Target, a blue (type 1) copper domain-containing protein from Flavobacteriaceae: MTLTTVLYTNAQTMKKDAMMAAADQVNIISLEQTAGEFTQKSVTVNAGTYIFEVANNGVDHNVGFVLVRKGDDLSKPENHIKTAYVTAPVGTDKSETSQPTTLTKGEYVYFCPLNPTSTDNLLIVK

Starting antibody Fv, heavy chain (HC) and light chain (LC): VH: QVQLVQSGAEVKKPGASVKVSCKAFGYSLLYSEIHWVRQAPGQGLEWVGWIDVFFGDTNYAQKFQGRVTMTRDTSISTAYMELSRLRSDDTAVYYCARFVHKSPEDLIWGQGTMVTVSS VL: DIQMTQSPSSVSASVGDRVTIACRASESVSNLLNWYQQRPGKAPQLLIYAASKLQSGVPSRFSGSGSGTDFTLTINSLQPEDFATYYCQQLRSSTKTFGGGTKLEIK

A model of the two together, with the target as the first chain:
């Protein structure tokens, strides 16, 4: 291994460790969409504040993220938990994040607004 | 039931622009795709483009790229199509149509807006 | 843009006839194809979606078939109200192109 390769590897490790330390201060729920659906149909977390990270894995259009408390009418935008929106449309093979979102005990439904008929996705908060 | 109501007929000179509105009543457009389709007198249907209402992302037919802009205002459930640098062969009825992704059976058309381009 | 070719461009037929209308795509559109009926002076109306599924309220004499690049619309036992122009539209690509239309004239 050349000196240049060793220095590059160490710099990347240090940058990665700094990013991991920052992430440890913020709870992240990572979700992935493939053709027309989330690969995670159910997620269970404790009450707390989270950032949603949504990945578009090979979907040939933008995807998004909407969070609603279970039982609320999904078709009404006033029921959307707005902080959970991703801050930009999620392009093919990219990821985007939400703002911090406080989750309280109960159940939530999540879905893509560009695929609003696929709503069998459950977030359980203990 | 959802109704789409379009703005009234327009008469324009070549080189001008026109902006047609499409307002939804009885339902939010939030999860909708709004397609714009035109039909010149005695001619077939021609797809102009579409806009995804939630993000405002657009796709335009290659023929209209650079001359058409599609926008929306979710607060008033209204979509817009603006066509610039008009020429006489842009004379047509312009329809908006509401489409919900993966629910093509829910397609609803506006009544059409006649745009006439003449000197 | 995917080119959609309809044939014939017009057809004359009698009440009671069976009529078929063809639509061909320049590349595969899977089953993402709609058929529309447009009567003179009216907005188009959806007849068939997903190549073969009848829209609610459409008479069963209408049927659609095909997948990939070749599609047909069939009207069994043609009725006087079926005088109209028929369009196919592909919904596979980001640009949702129409066929050129087929005008059905009743003899």

The site is mostly loops, including target residues 60 to 64, 85 to 89 and 113 to 118. The binder meets it with all three HC CDR loops, while the LC makes no steady contact. Numbering is sequential along each chain. All structures and binding outcomes here are computed predictions, not laboratory measurements. The starting design is the first lead.

Problem 1. What happens with Y to A at HC position 31, in CDR-H1?

Solution. The swap is predicted to impair binding. HC Y31 hydrogen-bonds to target H80 and the backbone of L74, and nestles among H80, F111, P113 and P116. Alanine has neither ring nor hydroxyl, which probably explains the loss, although this variant cannot be placed reliably on the target.

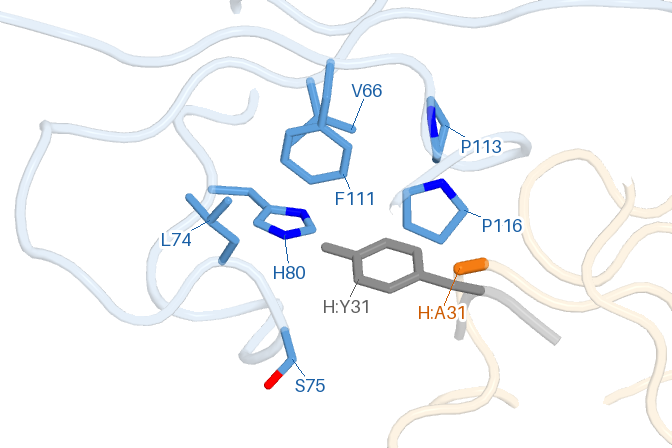
Y (gray) to A (orange) at HC position 31, with target residues including L74, H80 and F111 in blue. Throughout, dashed lines are the polar contacts of just the one model drawn; some don't hold up in repeat predictions, and the text doesn't count them.

Problem 2. How does Y to V at HC position 31 fare?

Solution. This variant is a poorer predicted binder, with an uncertain pose. Valine is hydrophobic, but it is presumably too short to replace the ring, and its side chain cannot hydrogen-bond.

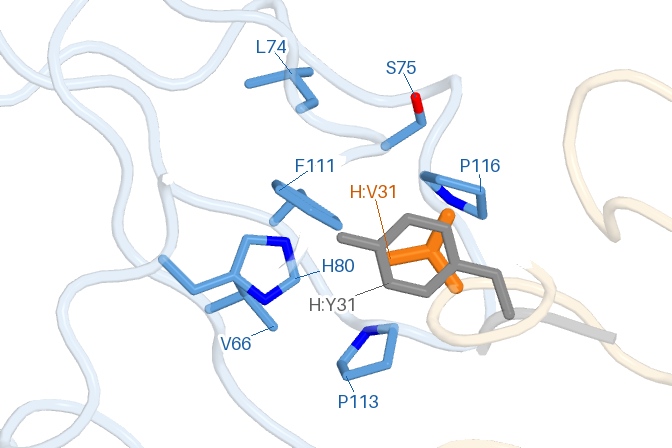
Y to V at HC position 31, with target L74, H80 and P113.

Problem 3. What about the neighboring swap, L to F at HC position 30?

Solution. It is predicted to be deleterious. HC L30 rests against P77, in a target helix. A rigid aromatic ring may fit there less easily, but no dependable pose is available to check this.

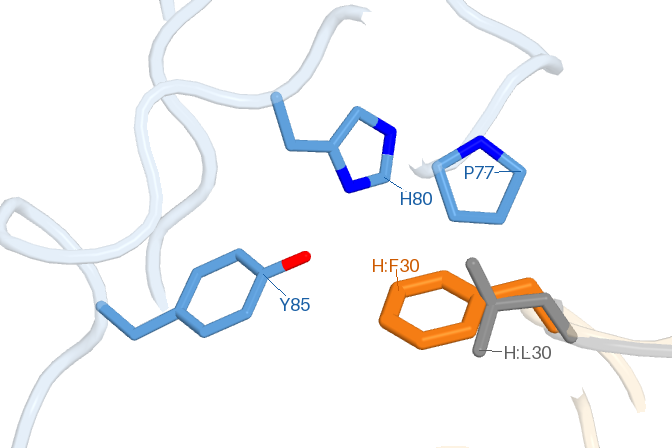
L to F at HC position 30, with target P77, H80 and Y85.

Problem 4. What does S to T at HC position 28, also in CDR-H1, do?

Solution. It is predicted to improve binding, and this variant becomes the current lead. Serine has no steady partner, whereas threonine grazes target S75. The added methyl group might help packing or steady the loop, but so faint a contact explains little.

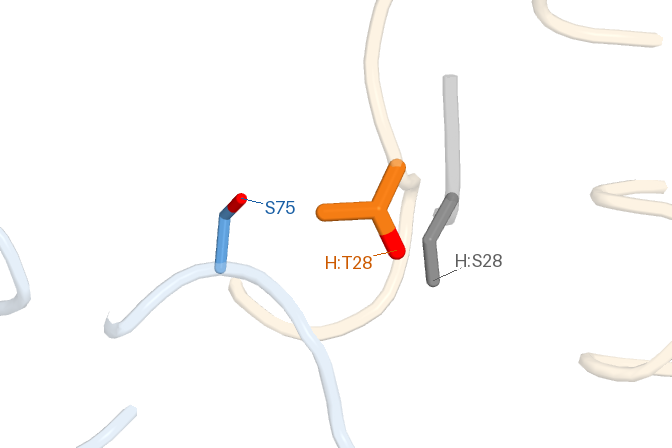
S to T at HC position 28, with target S75.

Problem 5. What is the effect of Y to F at HC position 31?

Solution. The swap is predicted to destabilize the complex. Phenylalanine keeps the ring but lacks the hydroxyl for hydrogen bonding to target L74 and H80. Its pose is unresolved, yet the comparison suggests that a ring alone is insufficient.

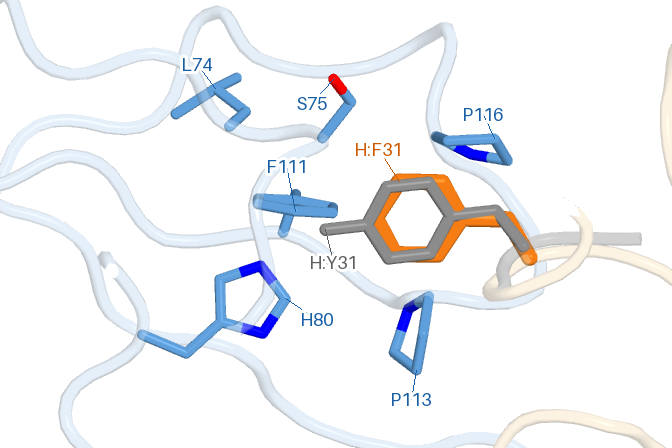
Y to F at HC position 31, with target L74, H80 and F111.

Problem 6. In CDR-H2, how does D to E at HC position 52 compare?

Solution. The variant is a better predicted binder and becomes the current lead, retaining HC T28. Both acids lie against target L114, while HC K102 loses its packing against target N115. Glutamate's extra methylene may suit the nonpolar leucine, though the contacts show no clear cause.

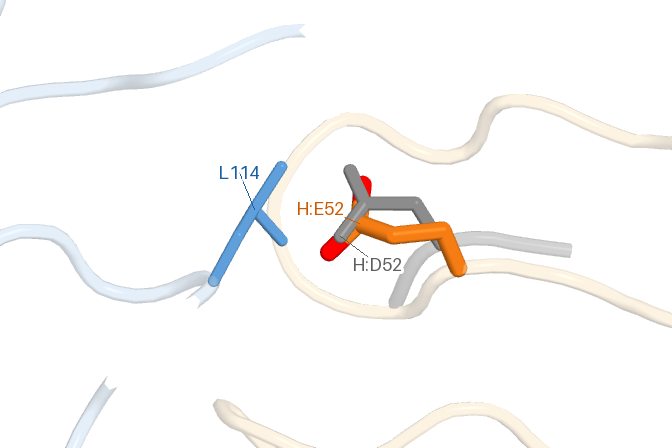
D to E at HC position 52, with target L114.

Problem 7. What follows from D to Y at HC position 57, in CDR-H2?

Solution. It is predicted to impair binding. Aspartate hydrogen-bonds to target N62; tyrosine instead bonds to the backbone of V86 and leans on A88 and P89. The binder shifts, bringing HC F54 against target H80 and HC F55 against target F65 and V66. Meanwhile, CDR-H1 loses its packing with target S75 and P77 and its hydrogen bond to L74. These losses seem to outweigh the gains.

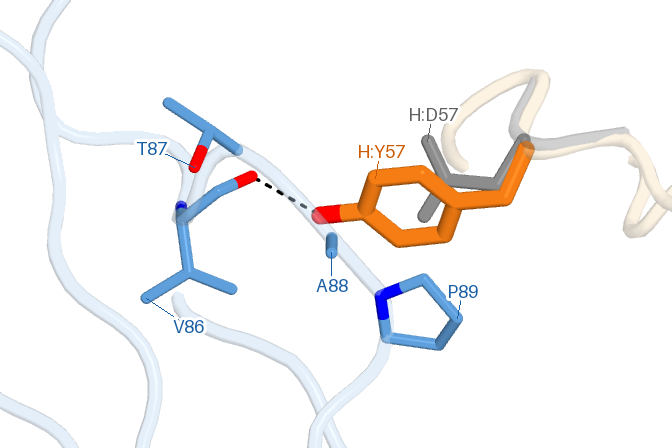
D to Y at HC position 57, with target V86, A88 and P89 and the earlier binder overlaid on the variant's pose.

Problem 8. How does L to H at HC position 30 turn out?

Solution. It is predicted to be strongly deleterious. Histidine still meets target P77, but HC T28 loses touch with target S75. A polar ring is plausibly a worse partner for proline and, as with phenylalanine, its flat shape may fit less well than leucine's.

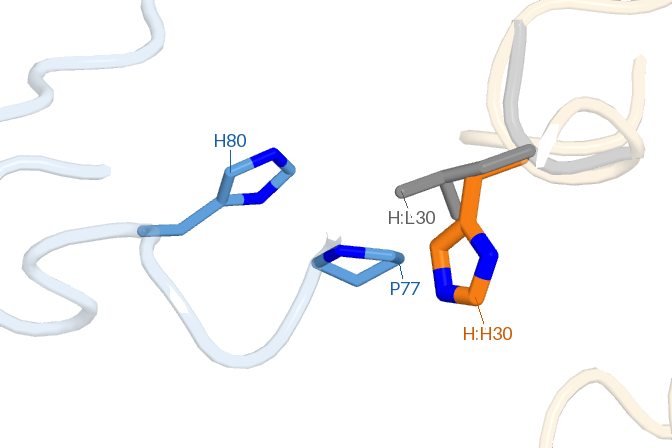
L to H at HC position 30, with target P77 and H80.

Problem 9. What happens with F to Q at HC position 55, in CDR-H2?

Solution. The variant is a far poorer predicted binder and has no trustworthy pose. In the current lead, HC F55 covers target G64, P89 and L114. A flexible, polar amide is probably a poor match for this largely nonpolar patch.

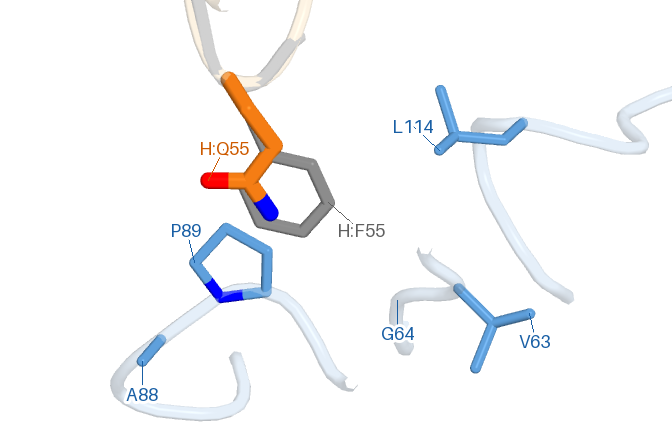
F to Q at HC position 55, overlaid on the earlier pose, with target G64, P89 and L114.

Problem 10. What about F to Y at HC position 55?

Solution. This swap is predicted to impair binding severely. Tyrosine keeps contact with target P89 and L114 but not G64. Elsewhere, HC F54 picks up target L114, and HC Y31 lets go of target P116. The patch may have no room for the added hydroxyl.

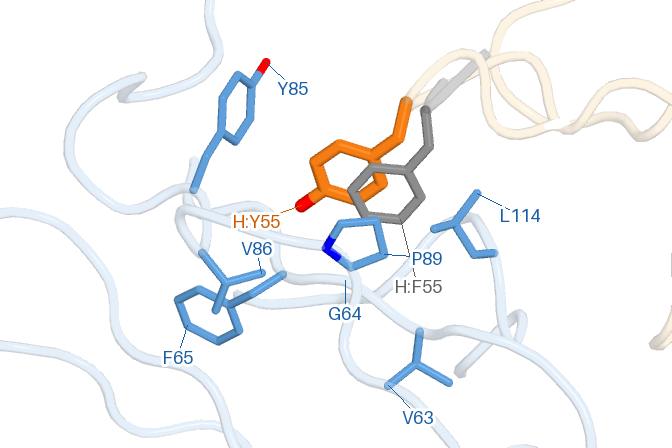
F to Y at HC position 55, with target G64, P89 and L114.

Problem 11. How does F to M at HC position 55 fare?

Solution. It is predicted to destabilize the complex greatly, and no reliable pose emerges. Methionine is nonpolar too, so target G64, P89 and L114 appear to favor phenylalanine's flat shape as well as its hydrophobicity.

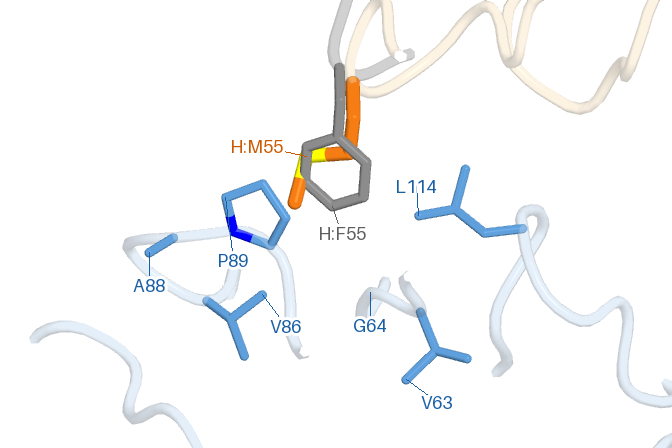
F to M at HC position 55, with target G64, P89 and L114.

Problem 12. In CDR-H3, what does K to F at HC position 102 do?

Solution. It gives a much poorer predicted binder. Lysine only brushes target A35, G36 and N115, whereas phenylalanine settles against F111 and T119. The new packing does not explain the loss; perhaps accommodating the ring strains the loop.

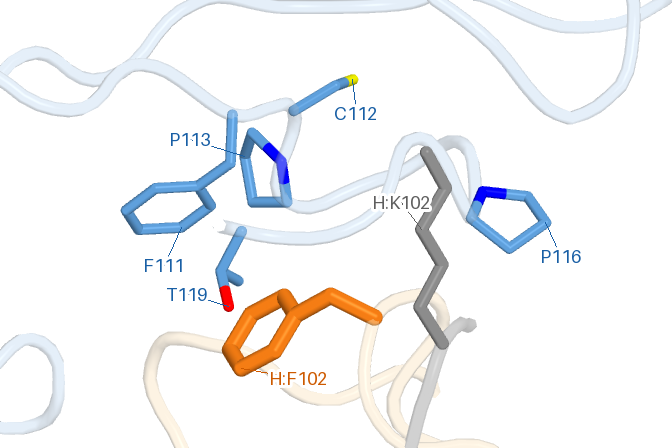
K to F at HC position 102, with target F111 and T119 and the earlier binder overlaid on the variant's pose.

Problem 13. What is the effect of Y to W at HC position 31?

Solution. The swap is predicted to be highly deleterious. The variant's placement is uncertain, but the larger indole probably cannot fit among target H80, F111, P113 and P116 while reproducing tyrosine's hydrogen bonds.

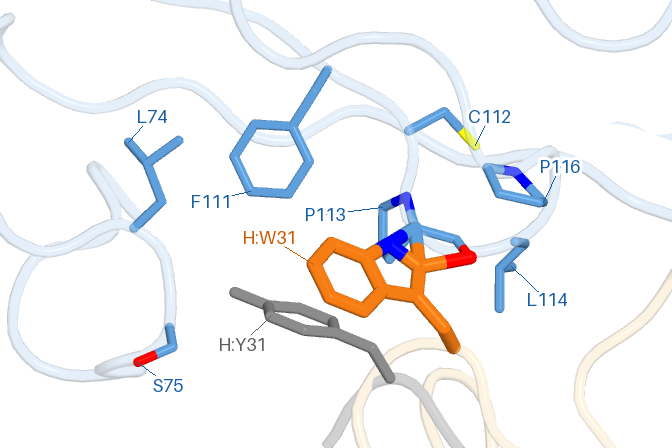
Y to W at HC position 31, with target F111, P113 and P116.

Problem 14. What follows from K to D at HC position 102?

Solution. It is predicted to improve binding greatly, and joins HC T28 and E52 in the current lead. In place of lysine's glancing contacts, aspartate sits against target N115 and T117 and hydrogen-bonds to both the backbone and side chain of T117. HC H101 also gains contact with target L114. A short carboxylate can accept hydrogen bonds from this loop, as neither lysine's nor phenylalanine's side chain can, which likely explains the gain.

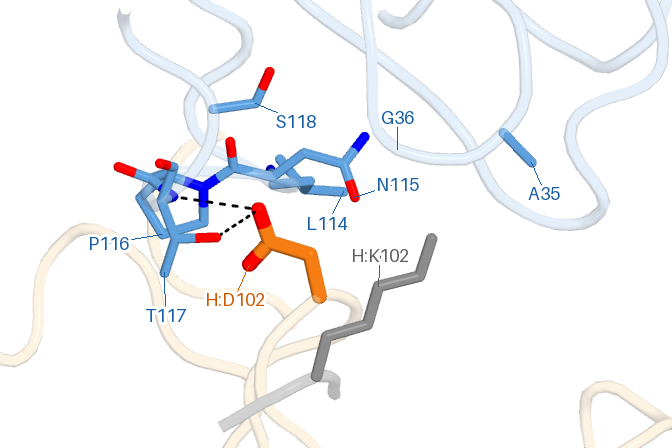
K to D at HC position 102, with target A35, G36, N115 and T117.

Problem 15. How does F to Y at HC position 54, in CDR-H2, compare?

Solution. This variant is a far poorer predicted binder. HC F54 lies against target V66, Y85 and P113; tyrosine keeps V66 and P113 but trades Y85 for L114. The hydroxyl may be costly to bury here, or may nudge the ring away from its aromatic partner.

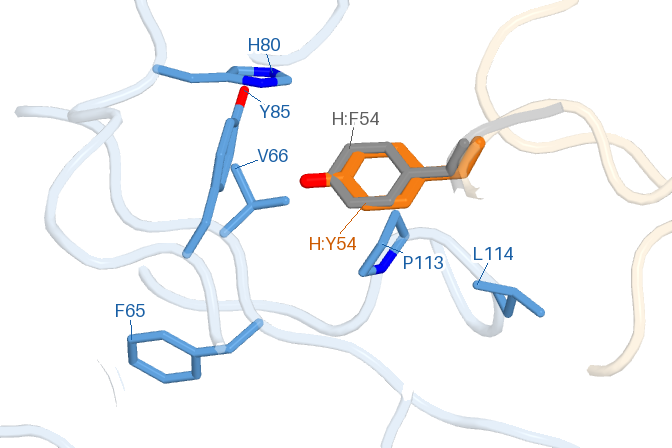
F to Y at HC position 54, with target V66, Y85, P113 and L114.

Problem 16. What does Y to A at HC position 31 do in the current lead?

Solution. It is predicted to destabilize the complex severely. Alanine touches only target P116, giving up the hydrogen bonds to L74 and H80 and the packing with S75, H80, F111 and P113. HC H101 also loses target L114. The swaps carried forward apparently cannot compensate for the missing tyrosine.

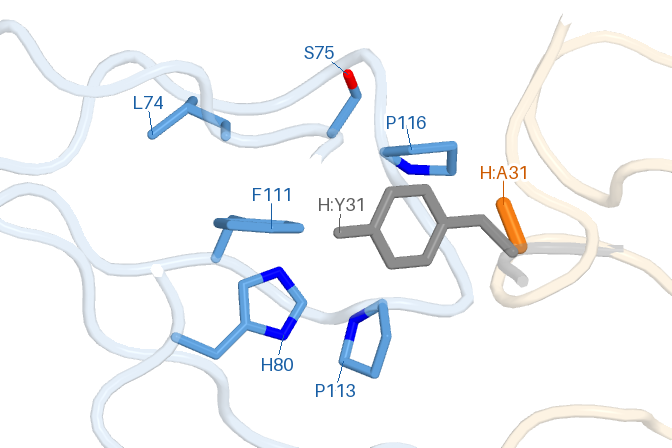
Y to A at HC position 31, with target L74, H80 and P116.

Problem 17. What happens with T to S at HC position 28?

Solution. The swap is predicted to be neutral, and the current lead keeps threonine. Threonine rests against target S75, which serine just skims. The methyl group's earlier benefit therefore seems to depend on the rest of the interface.

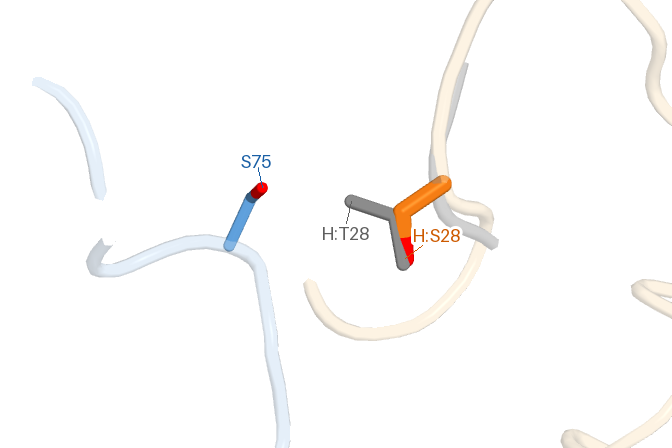
T to S at HC position 28, with target S75.

The best design overall combines S to T at HC position 28, D to E at HC position 52 and K to D at HC position 102. It is a far better predicted binder than the start, with a confidently modelled interface.

Final sequence: VH: QVQLVQSGAEVKKPGASVKVSCKAFGYTLLYSEIHWVRQAPGQGLEWVGWIEVFFGDTNYAQKFQGRVTMTRDTSISTAYMELSRLRSDDTAVYYCARFVHDSPEDLIWGQGTMVTVSS VL: DIQMTQSPSSVSASVGDRVTIACRASESVSNLLNWYQQRPGKAPQLLIYAASKLQSGVPSRFSGSGSGTDFTLTINSLQPEDFATYYCQQLRSSTKTFGGGTKLEIK

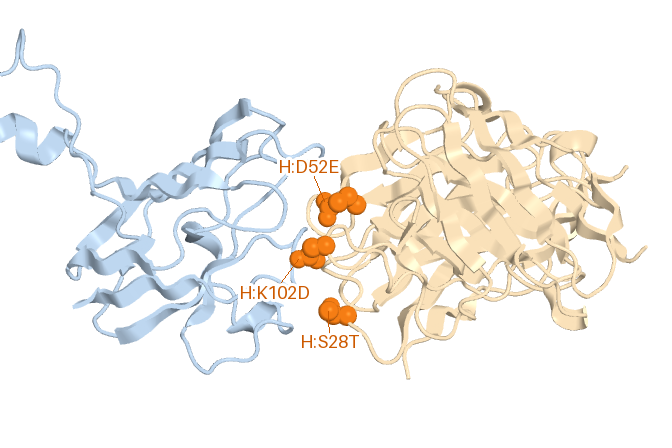
The final complex, with the target pale blue, the binder pale orange and the changed side chains as orange spheres.

For this target, the predictions favor an aromatic core with closely matched side chains. HC position 31 needs tyrosine, whose ring packs while it hydrogen-bonds to target L74 and H80. HC positions 54 and 55 prefer phenylalanine, the first against target V66, Y85 and P113 and the second against V63, G64, P89 and L114.

Around that core, they favor leucine at HC 30 for target P77, glutamate at HC 52 beside target L114, and aspartates at HC 57 and 102 to hydrogen-bond with target N62 and T117, respectively. In the final design, either threonine or serine serves at HC 28.

They disfavor shrinking or enlarging HC Y31 or removing its hydroxyl, adding a hydroxyl to HC F54 or F55, replacing HC F55 with a flexible chain, and placing rings at HC 30, 57 or 102, even where a ring makes new contacts.